The target was a GNAT family acetyltransferase from Eubacteriales.

Target sequence: MEENRFEIPKADYFTLNYNIYCGSMDGFNYRLNAKNKETITVSVWMGRLCLEKSELAAEESFPLDEEGYQKALSWLETQFQALHKGGTV

Starting minibinder sequence: SLRQLKRALKEAKQAHDEAPEEEEEDYNFLINQAENLISAAENSGSKKQRRLFRRLKRMARRKLRREARKVRKHRRVRRLLRRILRLIQ

Backbone model:
């Protein structure tokens, strides 16, 4: 399923533990961050380097619950489609 | 242990800073896995949290083993990968 392309843990990983999760796919990088215990903040950037050394391409915050988690995944997929296709030229 | 994971992360970041361009993505992958594991380990005090940490470890082992085939010729990357894999066995 397309929803598993990022292999991101289920919502309880964020809503119960307030964790972060970092991943990458073909030069598309993302971080989901729930440490503030209020939102899931998703940051995306392109390249081979970590966020600290990169320019952030986009960032959005969503409610820290199941609905917000699903919106965060949908938003991330939209960013992947926009940035991965544009970044491959 | 958490301390050993943090040392592995520090070494991976240093190696990433020093890496030739062709190895940059490999170190980025290792950094992502270490950060995810450290976050989960720091939040694993309760029974539910320990279960989530075990689930993340299974995911990480799968990803690390899959990537091990791809990093065959990069000795330092391979050594760090095996070190992280050993720490989560």
């Amino acid at each position: 399923m397309e929803e598993n392309r990022f292999e991101i843990p289920k919502a309880d990983y964020f809503t119960l533990n307030y964790n972060i999760y970092c991943g990458s796919m073909d030069g598309f990088n993302y971080r989901l961050n729930a440490k503030n215990k209020e939102t899931i903040t998703v940051s995306v950037w392109m390249g081979r380097l970590c966020l600290e050394k990169s320019e952030l391409a986009a960032e959005e915050s969503f409610p820290l619950d199941e609905e917000g988690y699903q919106k965060a995944l949908s938003w991330l997929e939209t960013q992947f489609q926009a940035l991965h296709k544009g970044g491959t030229v | 242990s958490l301390r050993q994971l943090k040392r592995a992360l520090k070494e991976a970041k240093q190696a990433h800073d020093e890496a030739p361009e062709e190895e940059e993505e490999d170190y980025n992958f290792l950094i992502n896995q270490a950060e995810n594991l450290i976050s989960a380990a720091e939040n694993s005090g309760s029974k539910k949290q320990r279960r989530l940490f075990r689930r993340l470890k299974r995911m990480a082992r799968r990803k690390l083993r899959r990537e091990a085939r791809k990093v065959r010729k990069h000795r330092r990357v391979r050594r760090l990968l095996r070190r992280i894999l050993r720490l989560i066995q």

All structures and shifts in binding were computational predictions, unconfirmed by experiment.

The first candidate changed the binder by Leu56Asn and Lys63Arg, and predicted affinity decreased. On helix 3, Leu56 had lain against target Tyr13 and Tyr21, whereas asparagine reached only Tyr13. Arg63 kept lysine's hydrogen bonds and formed a salt bridge with target Glu7, so lost hydrophobic cover seemed the likelier cause. The starting design remained the template.

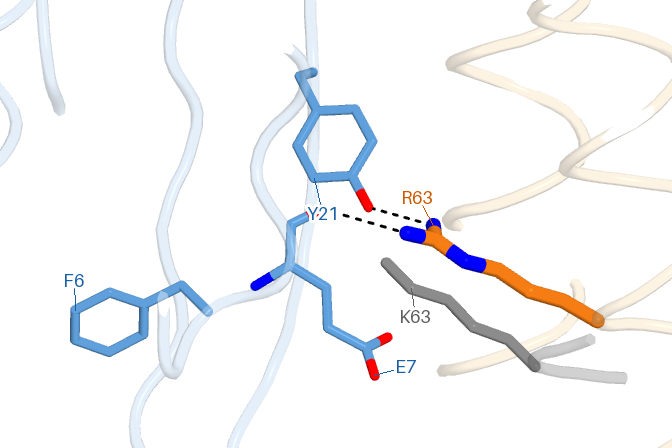
Lys63Arg beside target Phe6, Glu7 and Tyr21, with the old side chain gray, the new one orange and target residues blue. The close-ups each come from a single predicted structure, whose polar contacts are dashed; a bond that most other predictions lack is treated as absent in the text.

Glu24Phe, Glu25Asp, Gln49Ser and Arg55Phe together had a negative predicted effect. Phe24 reached target Leu49, Asp25 paired with target Arg48, and Ser49 hydrogen-bonded to target Asn17. Phe55, however, gave up the salt bridge to target Asp12, which may have outweighed those gains.

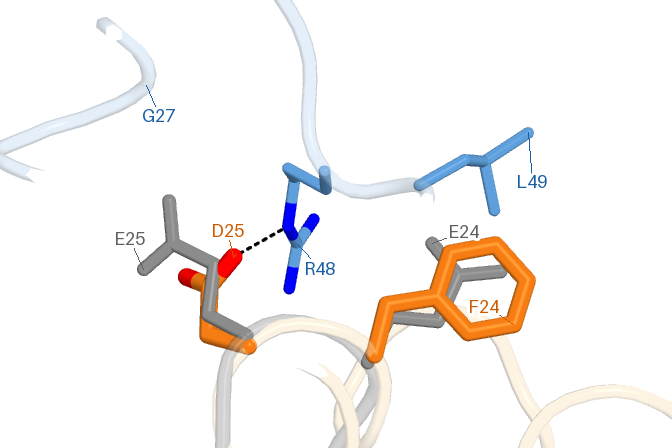
Glu24Phe and Glu25Asp near target Gly27, Arg48 and Leu49.

With Asn32His and Gln49Gly, predicted affinity increased. On helix 2, Asn32 had touched only target Cys22; histidine also met Gly23 and Trp45 and hydrogen-bonded to Asn29, suggesting that a polar ring suited this patch of target strands. Gly49 retained little contact with target Asn17. Neither change was isolated, and both entered the template.

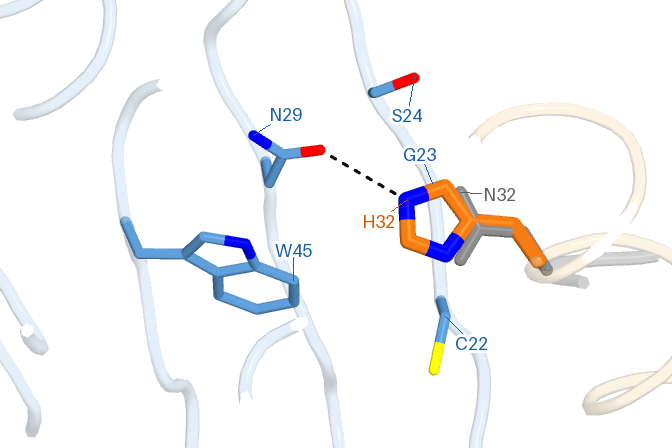
Asn32His among target Cys22, Gly23, Ser24, Asn29 and Trp45.

Ala40Asn with Leu56Met lowered predicted affinity. Binder position 40 still rested against target Tyr13, while Met56 kept target Tyr13 and Tyr21 and added Pro9. The contacts did not explain the decrease.

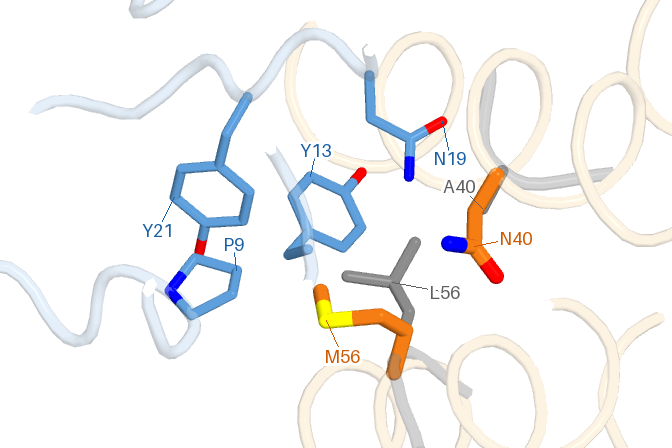
Leu56Met and Ala40Asn with target Pro9, Tyr13, Asn19 and Tyr21.

For Ser39Thr and Arg55Val, the predicted effect was negative. Threonine stayed against target Ile20 but lacked serine's hydrogen bonds to its backbone and to target Asn19. Valine could not replace the salt bridge to target Asp12. Either polar loss could have mattered.

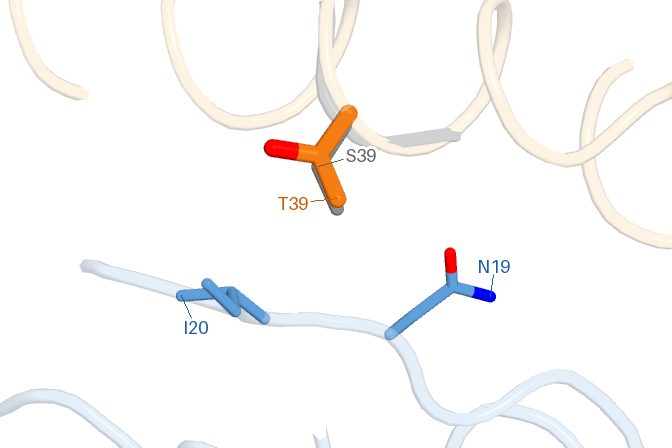
Ser39Thr beside target Asn19 and Ile20.

His16Gln and Leu85Arg left predicted affinity about the same. On helix 1, Gln16 preserved histidine's contacts with target Arg48 and Leu49 and added a hydrogen bond to the Cys50 backbone. Binder position 85, on helix 4, made no lasting contact either way. Neither change was kept.

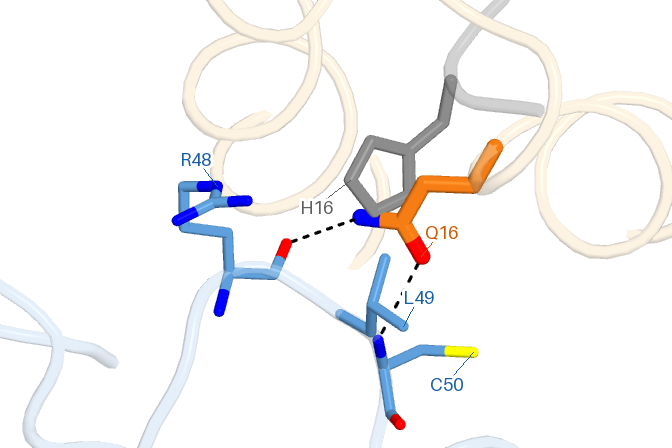
His16Gln near target Arg48, Leu49 and Cys50.

The candidate carrying Glu24Ile and Ser46Tyr had a neutral predicted effect. Tyr46 extended from a binder loop to target Asn17, Tyr18 and Lys37, where serine had only grazed Asn17. Ile24 lost a salt bridge to target Arg48, perhaps cancelling the gain. The template stayed as it was.

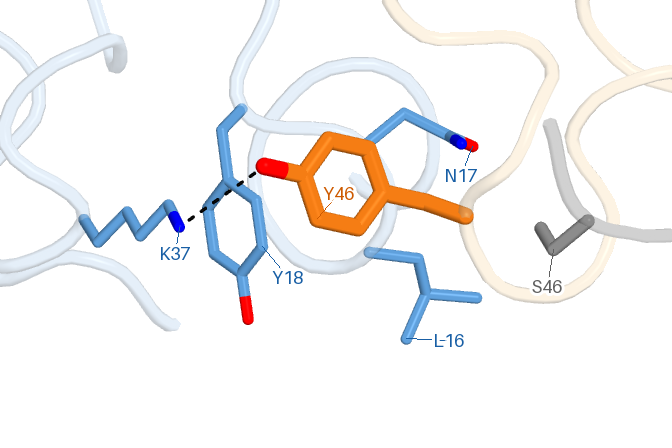
Ser46Tyr near target Leu16, Asn17, Tyr18 and Lys37, with the old binder overlaid on the new pose.

Ala34Leu and Lys48Arg raised predicted affinity. Binder position 34, on helix 2, had no persistent target contact before or after, and binder Arg48, on helix 3, leaned on target Leu16 as lysine had. The contacts offered no explanation. This candidate became the template.

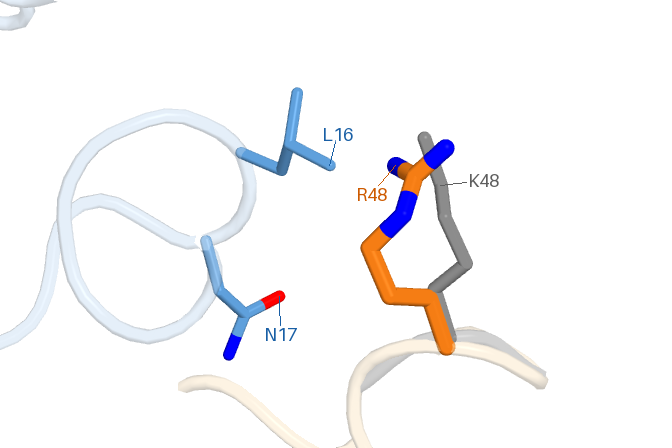
Binder Lys48Arg beside target Leu16 and Asn17.

Pairing His16Gln with Glu24Gln made little difference to predicted affinity. Gln16 reproduced histidine's contacts, while Gln24 stayed against target Arg48 without the salt bridge. That bridge appeared dispensable, possibly because binder Glu21 also paired with this arginine. The template was retained.

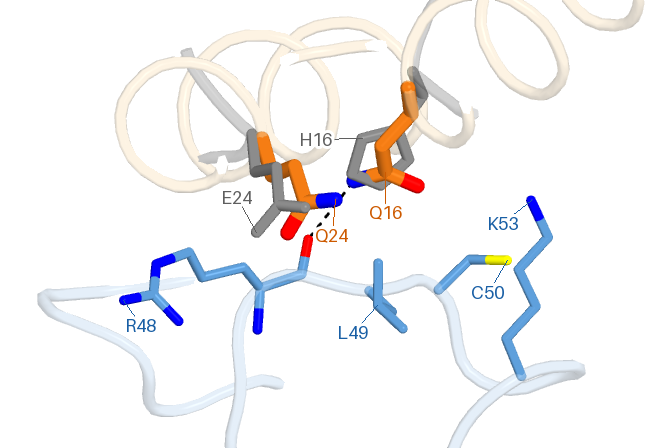
His16Gln and Glu24Gln with target Arg48, Leu49, Cys50 and Lys53.

After Asn28Gln, Asn43Asp, Leu52Phe and Arg55Gln, predicted affinity decreased sharply. Gln28 and Phe52 broadened their contacts, but Asp43 traded hydrogen bonds with target Asn17 and Asn19 for a salt bridge to target Lys35. Aspartate lacks asparagine's side-chain donor, which this loop may need. Gln55 also lost the pairing with target Asp12.

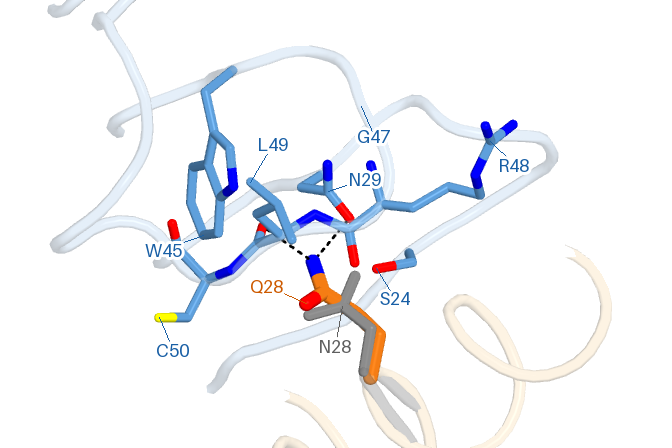
Asn28Gln among target Asn29, Trp45, Arg48 and Leu49.

The binder changes Arg48Lys, Leu52Glu, Leu56Met and Lys63Glu had a negative predicted effect. Glu52 sat near target Asp12, and Glu63 near target Glu7 without lysine's hydrogen bonds, making charge repulsion a plausible cause. Lys48 only brushed target Leu16 and Asn17, while Met56 kept leucine's partners.

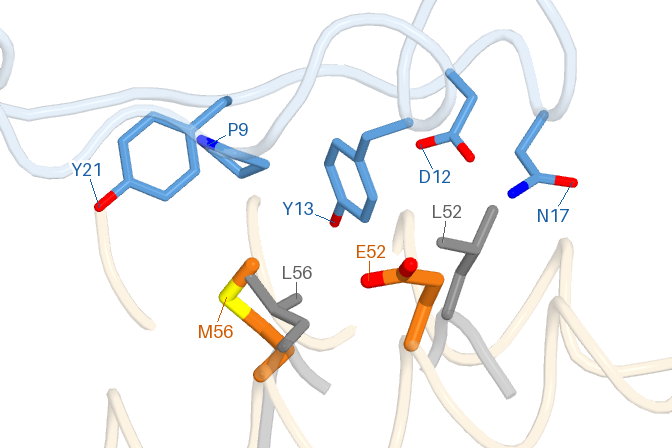
Leu52Glu and Leu56Met near target Pro9, Asp12, Tyr13, Asn17 and Tyr21.

For Leu5Phe, His16Gln, Ser44Ala and Leu56Ile, the predicted effect was positive. Gln16 added hydrogen bonds to target Lys53 and the Cys50 backbone, and Ile56 maintained hydrophobic contact with target Tyr13 and Tyr21. Binder positions 5 and 44 stayed off the interface. His16Gln had appeared in neutral candidates, so it could not be credited alone. All four changes passed into the template.

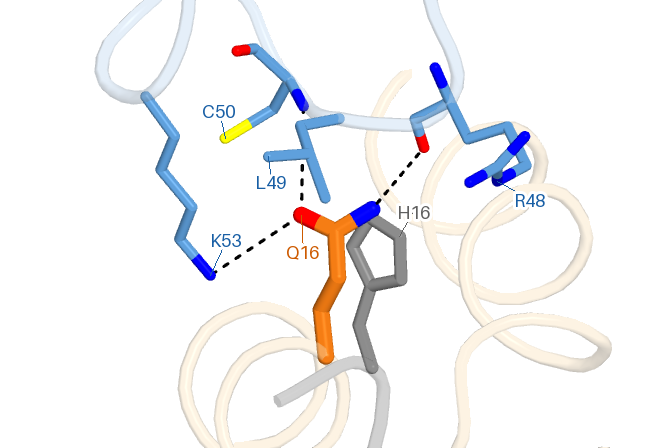
His16Gln beside target Arg48, Leu49, Cys50 and Lys53.

Glu21Asp, His32Asn, Gly49Gln and Met59Arg reduced predicted affinity. Asp21 still paired with target Arg48, and Gln49 and Arg59 gained contacts. Asn32 bonded to target Ser24 but lost Trp45 and Asn29. Elsewhere, binder Arg55 let go of target Asp12, and binder Ile56 of target Tyr21; any of these losses may have contributed.

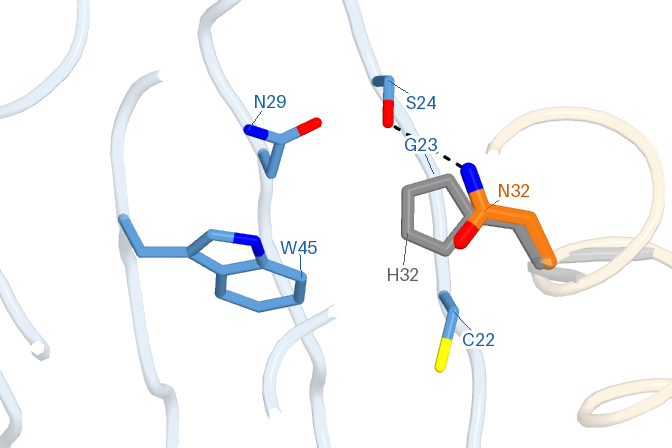
His32Asn with target Cys22, Gly23, Ser24, Asn29 and Trp45.

With Asp26His and Gly49Gln, predicted affinity decreased. Binder position 26 remained clear of the target. Gln49 met target Asn17 more fully than glycine had, but binder Leu52 and Met59 lost target Tyr13 and Tyr21, respectively. The larger side chain may have shifted helix 3, though its effect was not isolated.

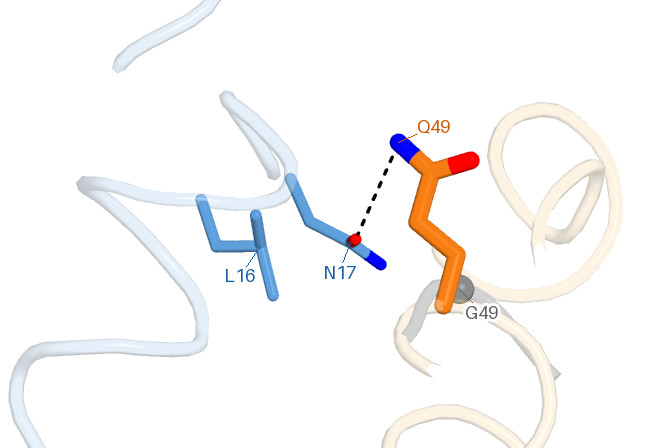
Gly49Gln near target Leu16 and Asn17.

Combining Glu25Asp, Ile31Lys, Glu42Arg and Arg48Tyr in the binder had a strongly negative predicted effect. Lys31 abandoned isoleucine's contact with target Cys50, and Arg42 brought positive charge close to target Lys35. These costs apparently exceeded any benefit from Asp25 pairing with target Arg48 or Tyr48 hydrogen-bonding to target Asp12.

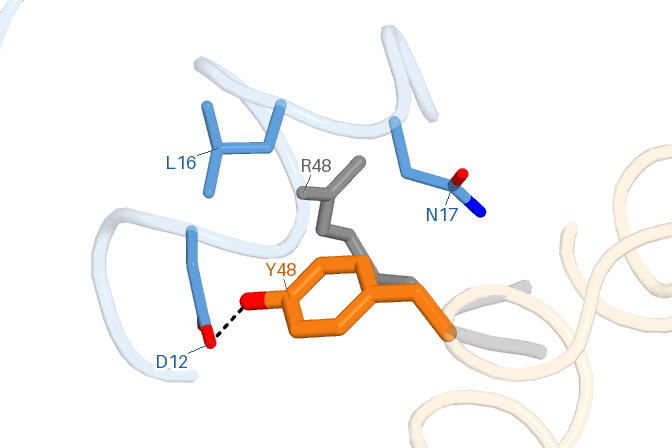
Binder Arg48Tyr beside target Asp12, Leu16 and Asn17.

Asn28Phe, His32Tyr, Asn43Asp and Arg66Glu produced a large decrease in predicted affinity. Both aromatic replacements touched the target but lost the hydrogen bonds to its Asn29. Asp43 again lost those to target Asn17 and Asn19, and Glu66 could not pair with target Glu7. Added bulk seemed a poor substitute for this polar network.

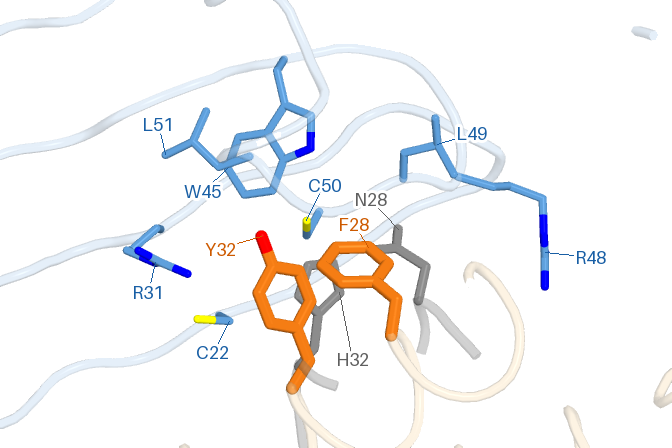
Asn28Phe and His32Tyr among target Cys22, Trp45, Arg48, Leu49 and Cys50.

The candidate with Asn36Ile and Leu52His showed lower predicted affinity. Ile36 still touched target Tyr21, but its nonpolar side chain could not hydrogen-bond to the target's Cys22 backbone. His52 exchanged contact with target Asp12 for a bond to Asn19, which apparently did not compensate.

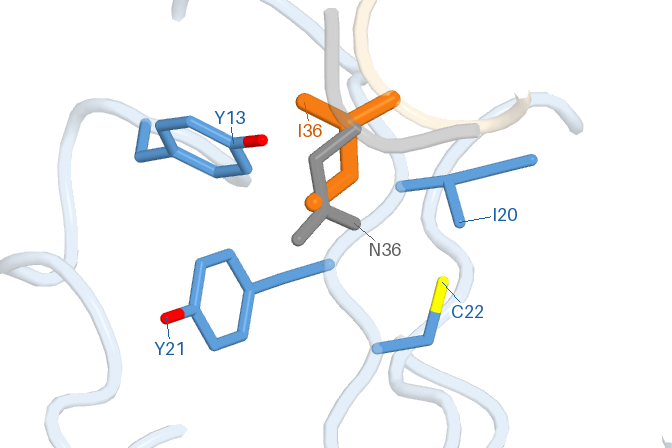
Asn36Ile with target Tyr13, Ile20, Tyr21 and Cys22.

The best design carried Leu5Phe, His16Gln, Asn32His, Ala34Leu, Ser44Ala, Lys48Arg, Gln49Gly and Leu56Ile. Its predicted affinity was far above that of the start, and its interface was modelled with confidence.

Final sequence: SLRQFKRALKEAKQAQDEAPEEEEEDYNFLIHQLENLISAAENAGSKRGRRLFRRIKRMARRKLRREARKVRKHRRVRRLLRRILRLIQ

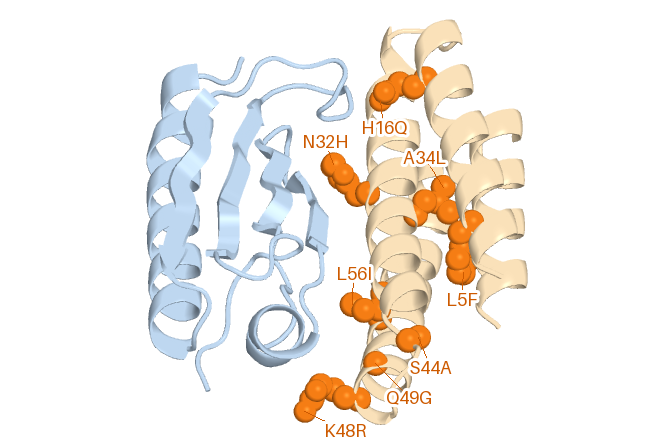
The final complex, with the target pale blue, the binder pale orange and side chains differing from the start as orange spheres.

Although changes always came in groups, the predictions favored a consistent pattern. Binder helix 2 supplied hydrogen bonds: Asn28 and His32 to target Asn29, Asn36 and Ser39 to the backbone of target Cys22 and Ile20, and Asn43 to target Asn17 and Asn19. Around the target loop from Arg48 to Lys53, the preferred binder offered polar Gln16, acidic Asp17 and Glu21, and hydrophobic Ile31. On helix 3, the predictions favored a small Gly49, aliphatic Leu52 and Ile56 over the target's Tyr13 and Tyr21 patch, and positive charges at binder positions 55, 63 and 66 facing target Asp12 and Glu7. They disfavored candidates that removed binder Arg55, put aspartate at binder position 43, traded helix 2 hydrogen bonds for bulk, or set like charges beside target Glu7, Asp12 or Lys35.